Q: What are the two sequences?

A: The target is a DNA-packaging protein from Lactobacillus: MSQAIGYGNQDQILNRKSLAEYFHVSPNSIDDWVNLGMPYIQLSKTKRFSTKSALKWLHGHEETKQNKKRPIHVINE

The starting binder is a nanobody: QVQLQESGGGLVQAGGSLRLSCAASGSIFRIISADWDRQAPGKQRELVATIYPNGDADYADSVKGRFTISRDNAKNTVYLQMNSLKPEDTAVYYCNALILLSRIRGRTYWGQGTQVTVSS

Predicted complex (target, then binder):
Amino acid sequence: MSQAIGYGNQDQILNRKSLAEYFHVSPNSIDDWVNLGMPYIQLSKTKRFSTKSALKWLHGHEETKQNKKRPIHVINE
Amino acid sequence: QVQLQESGGGLVQAGGSLRLSCAASGSIFRIISADWDRQAPGKQRELVATIYPNGDADYADSVKGRFTISRDNAKNTVYLQMNSLKPEDTAVYYCNALILLSRIRGRTYWGQGTQVTVSS
């Protein structure tokens, strides 16, 4: 697998609002994902989120609910 | 059902440009991230470009400065603008995307590919 080079590959540690902006979703989506198991860092009474961990969780969310397979190629059937 | 369809490939002279499109059809909530890969005859598939959720992009060294990945969320479409094309860019180009189907459900989808042929 070729390696990407650039600043877009950097992990960012964001609060709830900034993570929602990062994904172009509402903050309610972040709440839903946390309730479904998305990892976070608990700092006292606040949560912080790794963008790489959140993205990885989104990729693997379907696998965690059903099995550990990687996301599959969609072939028209 | 959601499907990804690539388009925009074809035959072009070296030095020319093409714009590939990867359109998601079906009921989707959001494209989260996407990649363009390519596979030349007799070669392994390689990652060409990635667009991250915030719009940042990464590129393979072989295409930096010549290719640009972008997206239009309103059209559920990801693009690859390919400029200064070289014969070695000849390949089938595939897109894949992590797509939310609802606020809480997501899946990765792959397209069938589009041929790009660059003649000298």
């Amino acid at each position: 697998m070729s390696q990407a080079i650039g600043y877009g590959n950097q992990d960012q540690i964001l609060n709830r609002k900034s993570l929602a902006e990062y994904f172009h979703v509402s903050p309610n989506s972040i709440d839903d994902w946390v309730n479904l198991g998305m990892p976070y860092i608990q700092l006292s009474k606040t949560k912080r989120f790794s963008t790489k961990s959140a993205l990885k969780w989104l990729h693997g969310h379907e696998e965690t609910k059903q099995n550990k397979k990687r996301p599959i190629h969609v072939i028209n059937e | 059902q959601v499907q990804l369809q690539e388009s925009g490939g074809g035959l072009v002279q070296a030095g020319g440009s093409l714009r590939l499109s990867c359109a998601a059809s079906g009921s989707i909530f959001r494209i989260i991230s996407a990649d363009w890969d390519r596979q030349a005859p007799g070669k392994q598939r390689e990652l060409v470009a990635t667009i991250y959720p915030n719009g940042d992009a990464d590129y393979a060294d072989s295409v930096k400065g010549r290719f640009t990945i972008s997206r239009d969320n309103a059209k559920n479409t990801v693009y690859l603008q390919m400029n200064s094309l070289k014969p070695e860019d000849t390949a089938v180009y595939y897109c894949n995307a992590l797509i939310l189907l609802s606020r809480i459900r997501g899946r990765t989808y792959w397209g069938q590919g589009t041929q790009v042929t660059v003649s000298s």

Q: Where do they meet?

A: The nanobody's CDR1 and CDR2 loops sit around target Tyr22, Phe23 and His24, while CDR3 covers helical residues including Asp32, Trp33 and Leu58. Numbering is sequential along each chain, without an antibody scheme. All structures and outcomes here are computed, and none has been tested experimentally.

Q: Each round mutates the incumbent, the best design so far. Tell me if G106M compromises binding.

A: It doesn't; predicted binding strengthens, making this the incumbent. In CDR3, Gly106 only grazes target Glu62, whereas methionine lies against Leu58, His61 and Glu62, probably filling vacant space. Binder Ser33 also gains a hydrogen bond to target His59.

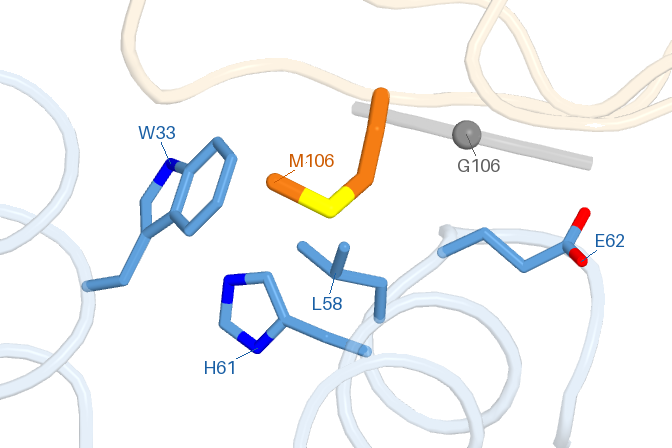
G106M, with the old residue gray, the new orange, and target Trp33, Leu58, His61 and Glu62 blue. Dashes in these pictures mark polar contacts in a single prediction; the text follows the consensus of the predictions, so the two can differ.

Q: Does the R103L/R107E variant hold on as well?

A: No, it is predicted to hold far less well. In CDR3, Arg103 forms a salt bridge with target Asp32, and Arg107 lies near target Glu62 and Glu63. Losing positive charge beside these acids plausibly hurts, but the variant cannot be placed reliably enough to read its contacts.

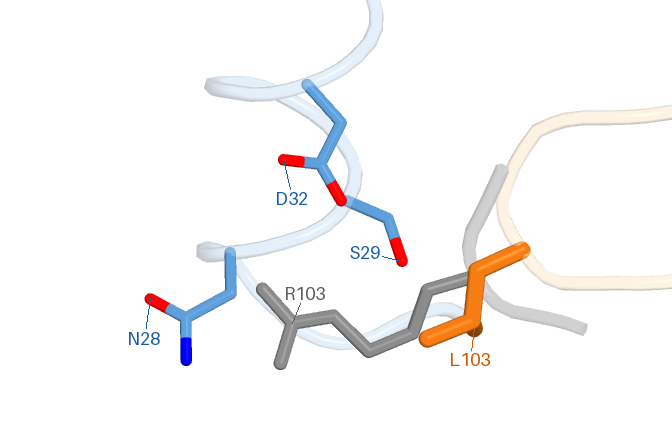
R103L beside target Asn28, Ser29 and Asp32.

Q: True or false: R30Y/S33D/L100H would boost affinity.

A: False; predicted affinity falls. The binder shifts, with Tyr30 covering target Phe23, His24 and Val25, Asp33 still bonding to His59, and His100 still against Trp33. Burying more polar groups at 33 and 100 may be costly, but the contacts single out no cause.

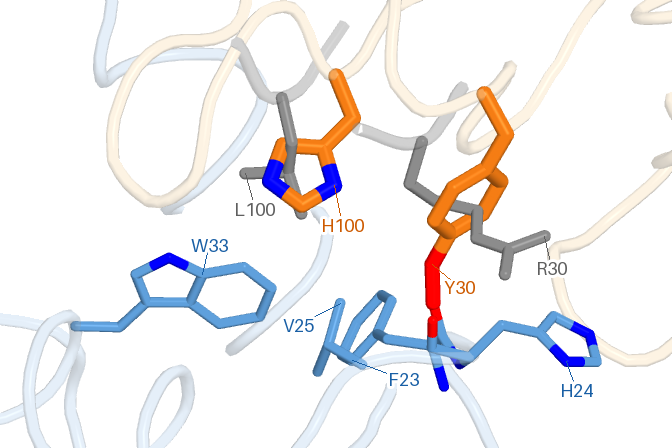
R30Y/L100H with target Phe23, His24, Val25 and Trp33.

Q: Say what P53S does to the interaction.

A: It greatly loosens the modelled interaction. Pro53, in CDR2, nestles against target Tyr22, Phe23 and Leu55, and its backbone hydrogen-bonds to His24. Serine keeps only the Tyr22 and Phe23 contacts, suggesting that the ring supplies both nonpolar packing and loop shape.

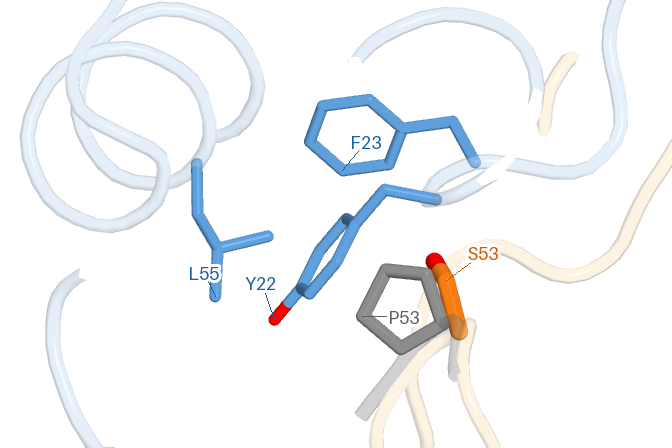
P53S beside target Tyr22, Phe23 and Leu55.

Q: Tell me if R103M/M106F compromises binding.

A: Yes, predicted binding suffers. The binder repositions and Phe106 adds contact with target Trp57, but Met103 loses the salt bridge to target Asp32 and the hydrogen bond to Asn28's backbone. Those losses may outweigh the extra packing.

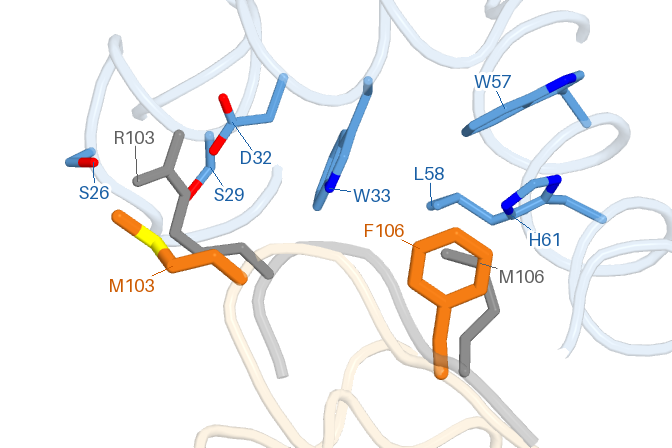
R103M/M106F near target Asp32, Trp33, Trp57 and Leu58, with the old binder overlaid on the new pose.

Q: Does R103T/I104Y hold on as well as the incumbent?

A: No, its computed hold is weaker. Tyr104 touches target Asp32 and Leu36, as isoleucine does. Thr103 reaches target Ser29 and Asp32 but cannot form a salt bridge, a likely cost despite a new hydrogen bond from binder Asn73 to target His24.

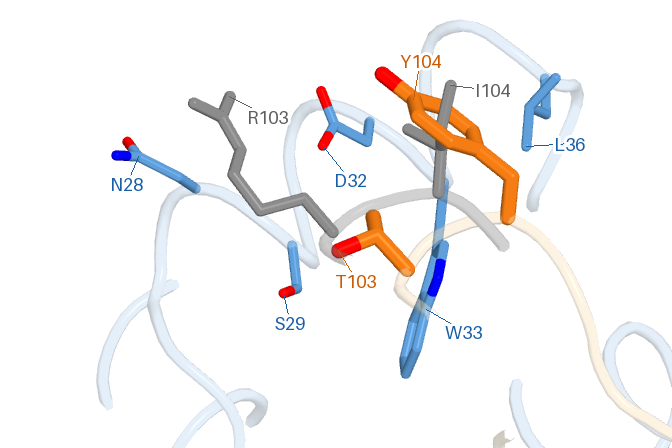
R103T/I104Y with target Ser29, Asp32 and Leu36.

Q: True or false: F29S/L98F would boost affinity.

A: True, predicted affinity rises, and both mutations carry forward. In CDR3, Phe98 keeps leucine's contacts with target Leu58 and His59 and adds Leu55 and Glu62. Binder Arg105 also meets target Glu63. Position 29 makes no lasting contact either way, so the larger ring is a plausible explanation, though it isn't tested alone.

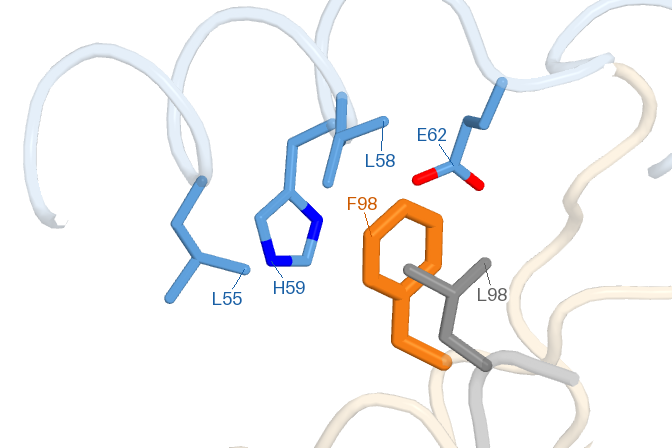
L98F among target Leu55, Leu58, His59 and Glu62.

Q: Say what S33T does to the interaction.

A: Nothing notable; the predicted interaction holds and the incumbent stays. In CDR1, Ser33 skims target His59, and threonine's extra methyl brings it just within reach of target Leu55, which binder Phe98 stops contacting.

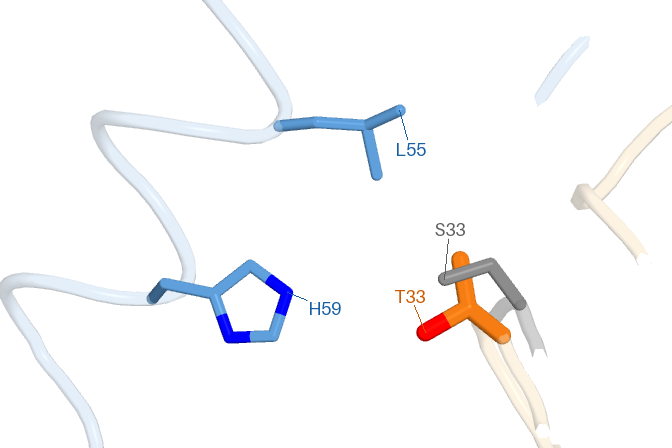
S33T beside target Leu55 and His59.

Q: Tell me if Y52L/R107Y/T108S compromises binding.

A: Yes, severely, in the prediction. Tyr52, in CDR2, rests on target Gly8, Asn9 and Leu55 and hydrogen-bonds to Asn9. Leucine lacks the hydroxyl and meets target Tyr7 instead as the binder moves. Tyr107 bonds to target Glu63, which Arg105 leaves, and Ser108 preserves the bonds to target Glu62. Losing Tyr52 may contribute, but the effects are entangled.

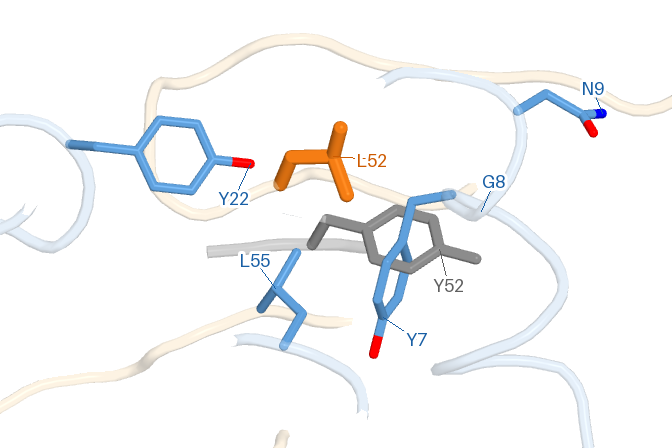
Y52L near target Tyr7, Gly8, Asn9 and Leu55.

Q: Does S33T/T108S still hold on as well?

A: Yes, about as well by prediction, so the incumbent remains. The binder shifts, but Thr33 only brushes target Leu55 and His59. In CDR3, Ser108 keeps threonine's backbone and side-chain hydrogen bonds to target Glu62, so the methyl there seems dispensable.

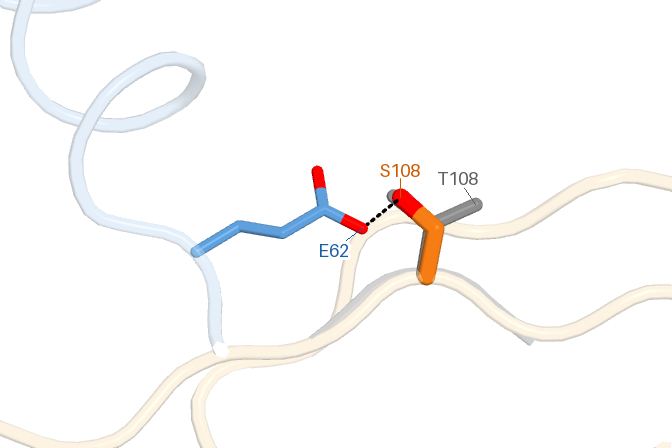
T108S beside target Glu62.

Q: True or false: S33R/P53G would boost affinity.

A: False; predicted affinity drops sharply. Gly53 trades proline's packing for a backbone hydrogen bond with target Tyr22, while Arg33 reaches target Leu55 in a rearranged interface. This agrees with P53S, though the bulky arginine may add to the damage.

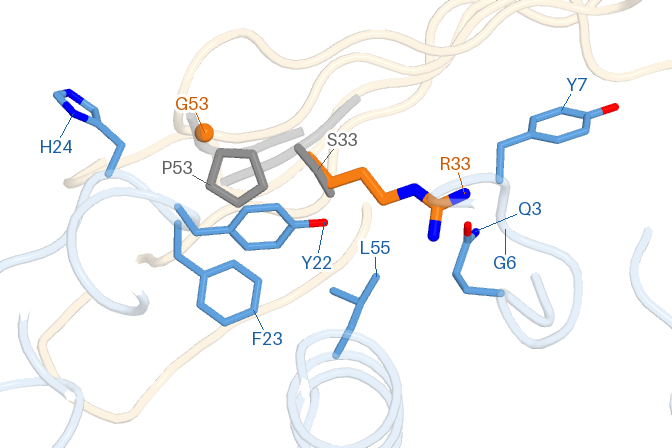
S33R/P53G near target Tyr22, Phe23 and Leu55, with the old binder overlaid on the new pose.

Q: Say what R30E/Y59V does to the interaction.

A: The modelled interaction stays about level, and neither mutation is kept. The binder resettles, with Glu30 still against target His24 but without arginine's hydrogen bond to its backbone. Val59 gives up only a faint touch on target Gln3. Positive charge at 30 appears unnecessary.

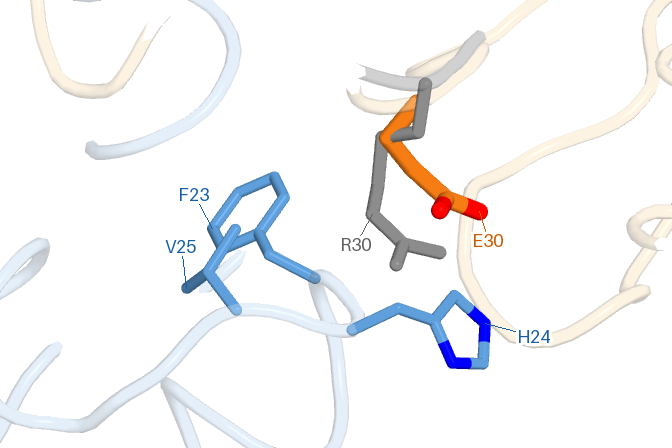
R30E beside target Phe23, His24 and Val25.

Q: Tell me if R30Y/R103F compromises binding.

A: Yes, predicted binding is far weaker. Tyr30 touches target His24 and Phe103 touches target Asp32, but the arginines' hydrogen bond and salt bridge there are gone. Binder Ile104 and Arg105 also lose contacts as the nanobody moves. Aromatic bulk seems a poor substitute for charge pairing.

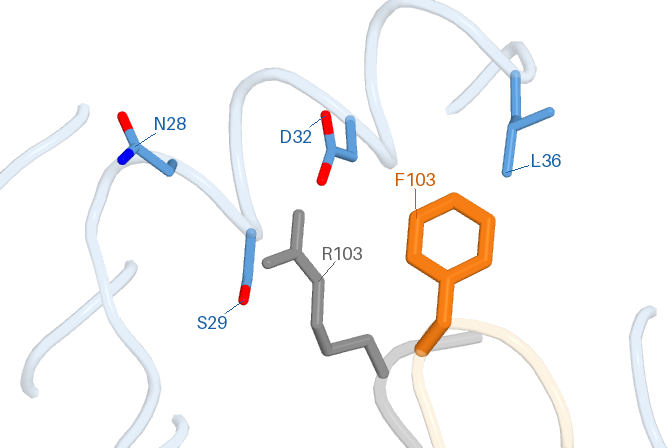
R103F near target Asn28, Asp32 and Leu36.

Q: Does R30T/S33T/T108S hold on as well as the incumbent?

A: Yes, and it is predicted to hold even better, so all three carry forward. Thr30 only skims target Phe23 and His24, but the binder shifts and its framework Asn73 hydrogen-bonds to His24. Thr33 stays peripheral, and Ser108 still bonds to target Glu62. Since S33T/T108S is neutral, R30T makes the difference in this combination, perhaps by leaving room for Asn73.

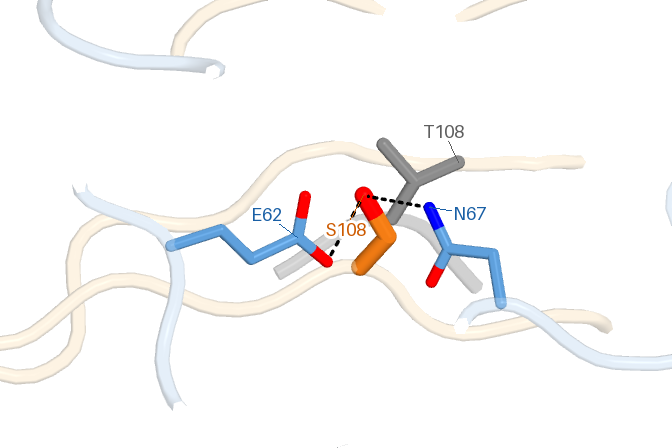
T108S with target Glu62 and Asn67.

Q: True or false: P53V/I104Y would boost affinity.

A: False; computed affinity falls steeply. Val53, like serine, loses target Leu55 and the backbone bond to His24, suggesting that being nonpolar is not enough. Tyr104 gains a hydrogen bond to target Asp32 but swaps Leu36 for Ile75, and may share the blame.

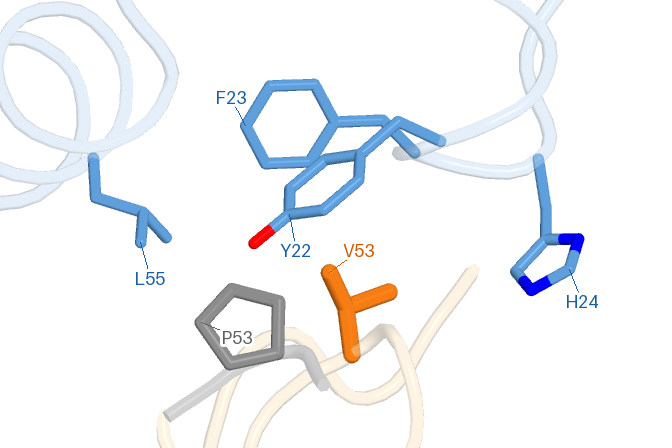
P53V among target Tyr22, Phe23, His24 and Leu55.

Q: Say what Y52I/N96Y does to the interaction.

A: It loosens the predicted interaction. Ile52 meets target Tyr7 instead of Asn9, and binder Asp56 loses target Gly8. Tyr96 reaches target Arg70, where asparagine has no stable contact, but that apparently fails to compensate.

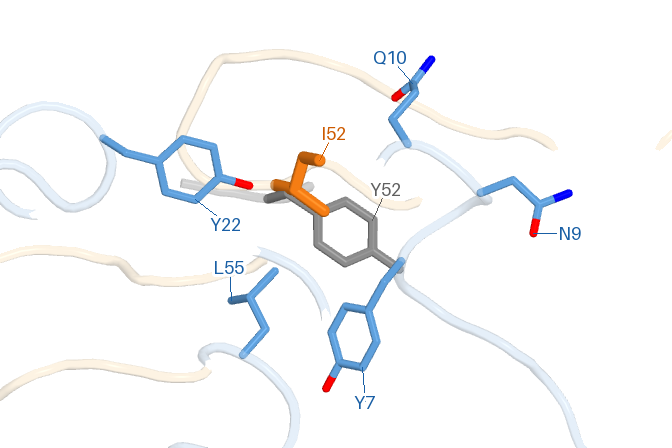
Y52I near target Tyr7, Asn9 and Tyr22.

Q: Tell me if M106Q/R107N compromises binding.

A: Yes, binding is expected to weaken. Gln106 hydrogen-bonds to the backbones of target Leu58 and His61 but loses methionine's packing against His61. Asn107 settles against target Glu63, while binder Pro53 loses target Leu55. Added polarity at 106 or lost charge at 107 could be responsible.

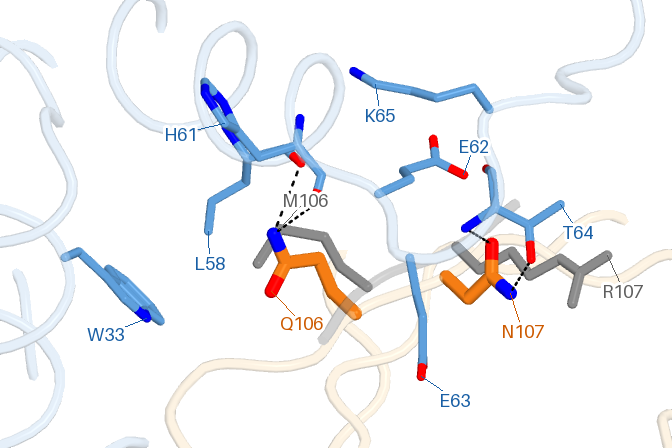
M106Q/R107N with target Leu58, His61, Glu62 and Glu63.

Q: Which design is best overall?

A: The one carrying F29S/R30T/S33T/L98F/G106M/T108S, which has a confidently modelled interface and is predicted to bind far better than the start: QVQLQESGGGLVQAGGSLRLSCAASGSISTIITADWDRQAPGKQRELVATIYPNGDADYADSVKGRFTISRDNAKNTVYLQMNSLKPEDTAVYYCNAFILLSRIRMRSYWGQGTQVTVSS

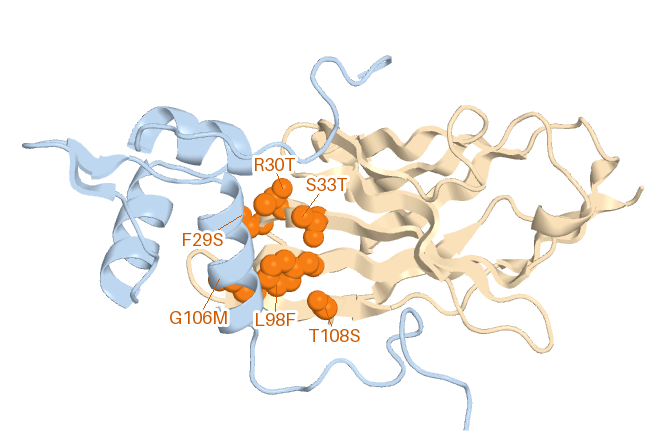
The final complex, with the target pale blue, the binder pale orange and the mutated side chains as orange spheres.

Q: What does this target want from a binder?

A: The predictions favor large nonpolar side chains around target Leu58, supplied by binder Phe98 and Met106, and proline at 53 against target Tyr22, Phe23 and Leu55. Binder Leu100 and Ile104 cover target Trp33 and Leu36, and Tyr52 stays beside target Asn9. The target's acids suit charged or hydroxyl partners: Arg103 for Asp32, Arg105 for Glu63, and serine or threonine at 108 for Glu62. A small threonine at 30 is favored near target His24, at least alongside Thr33 and Ser108.

The clearest thing to avoid is replacing binder Pro53. Every variant lacking Tyr52, Arg103 or Arg107 is also predicted to fare worse, though each carries other mutations. Trading those residues for extra contacts or hydrogen bonds is not favored.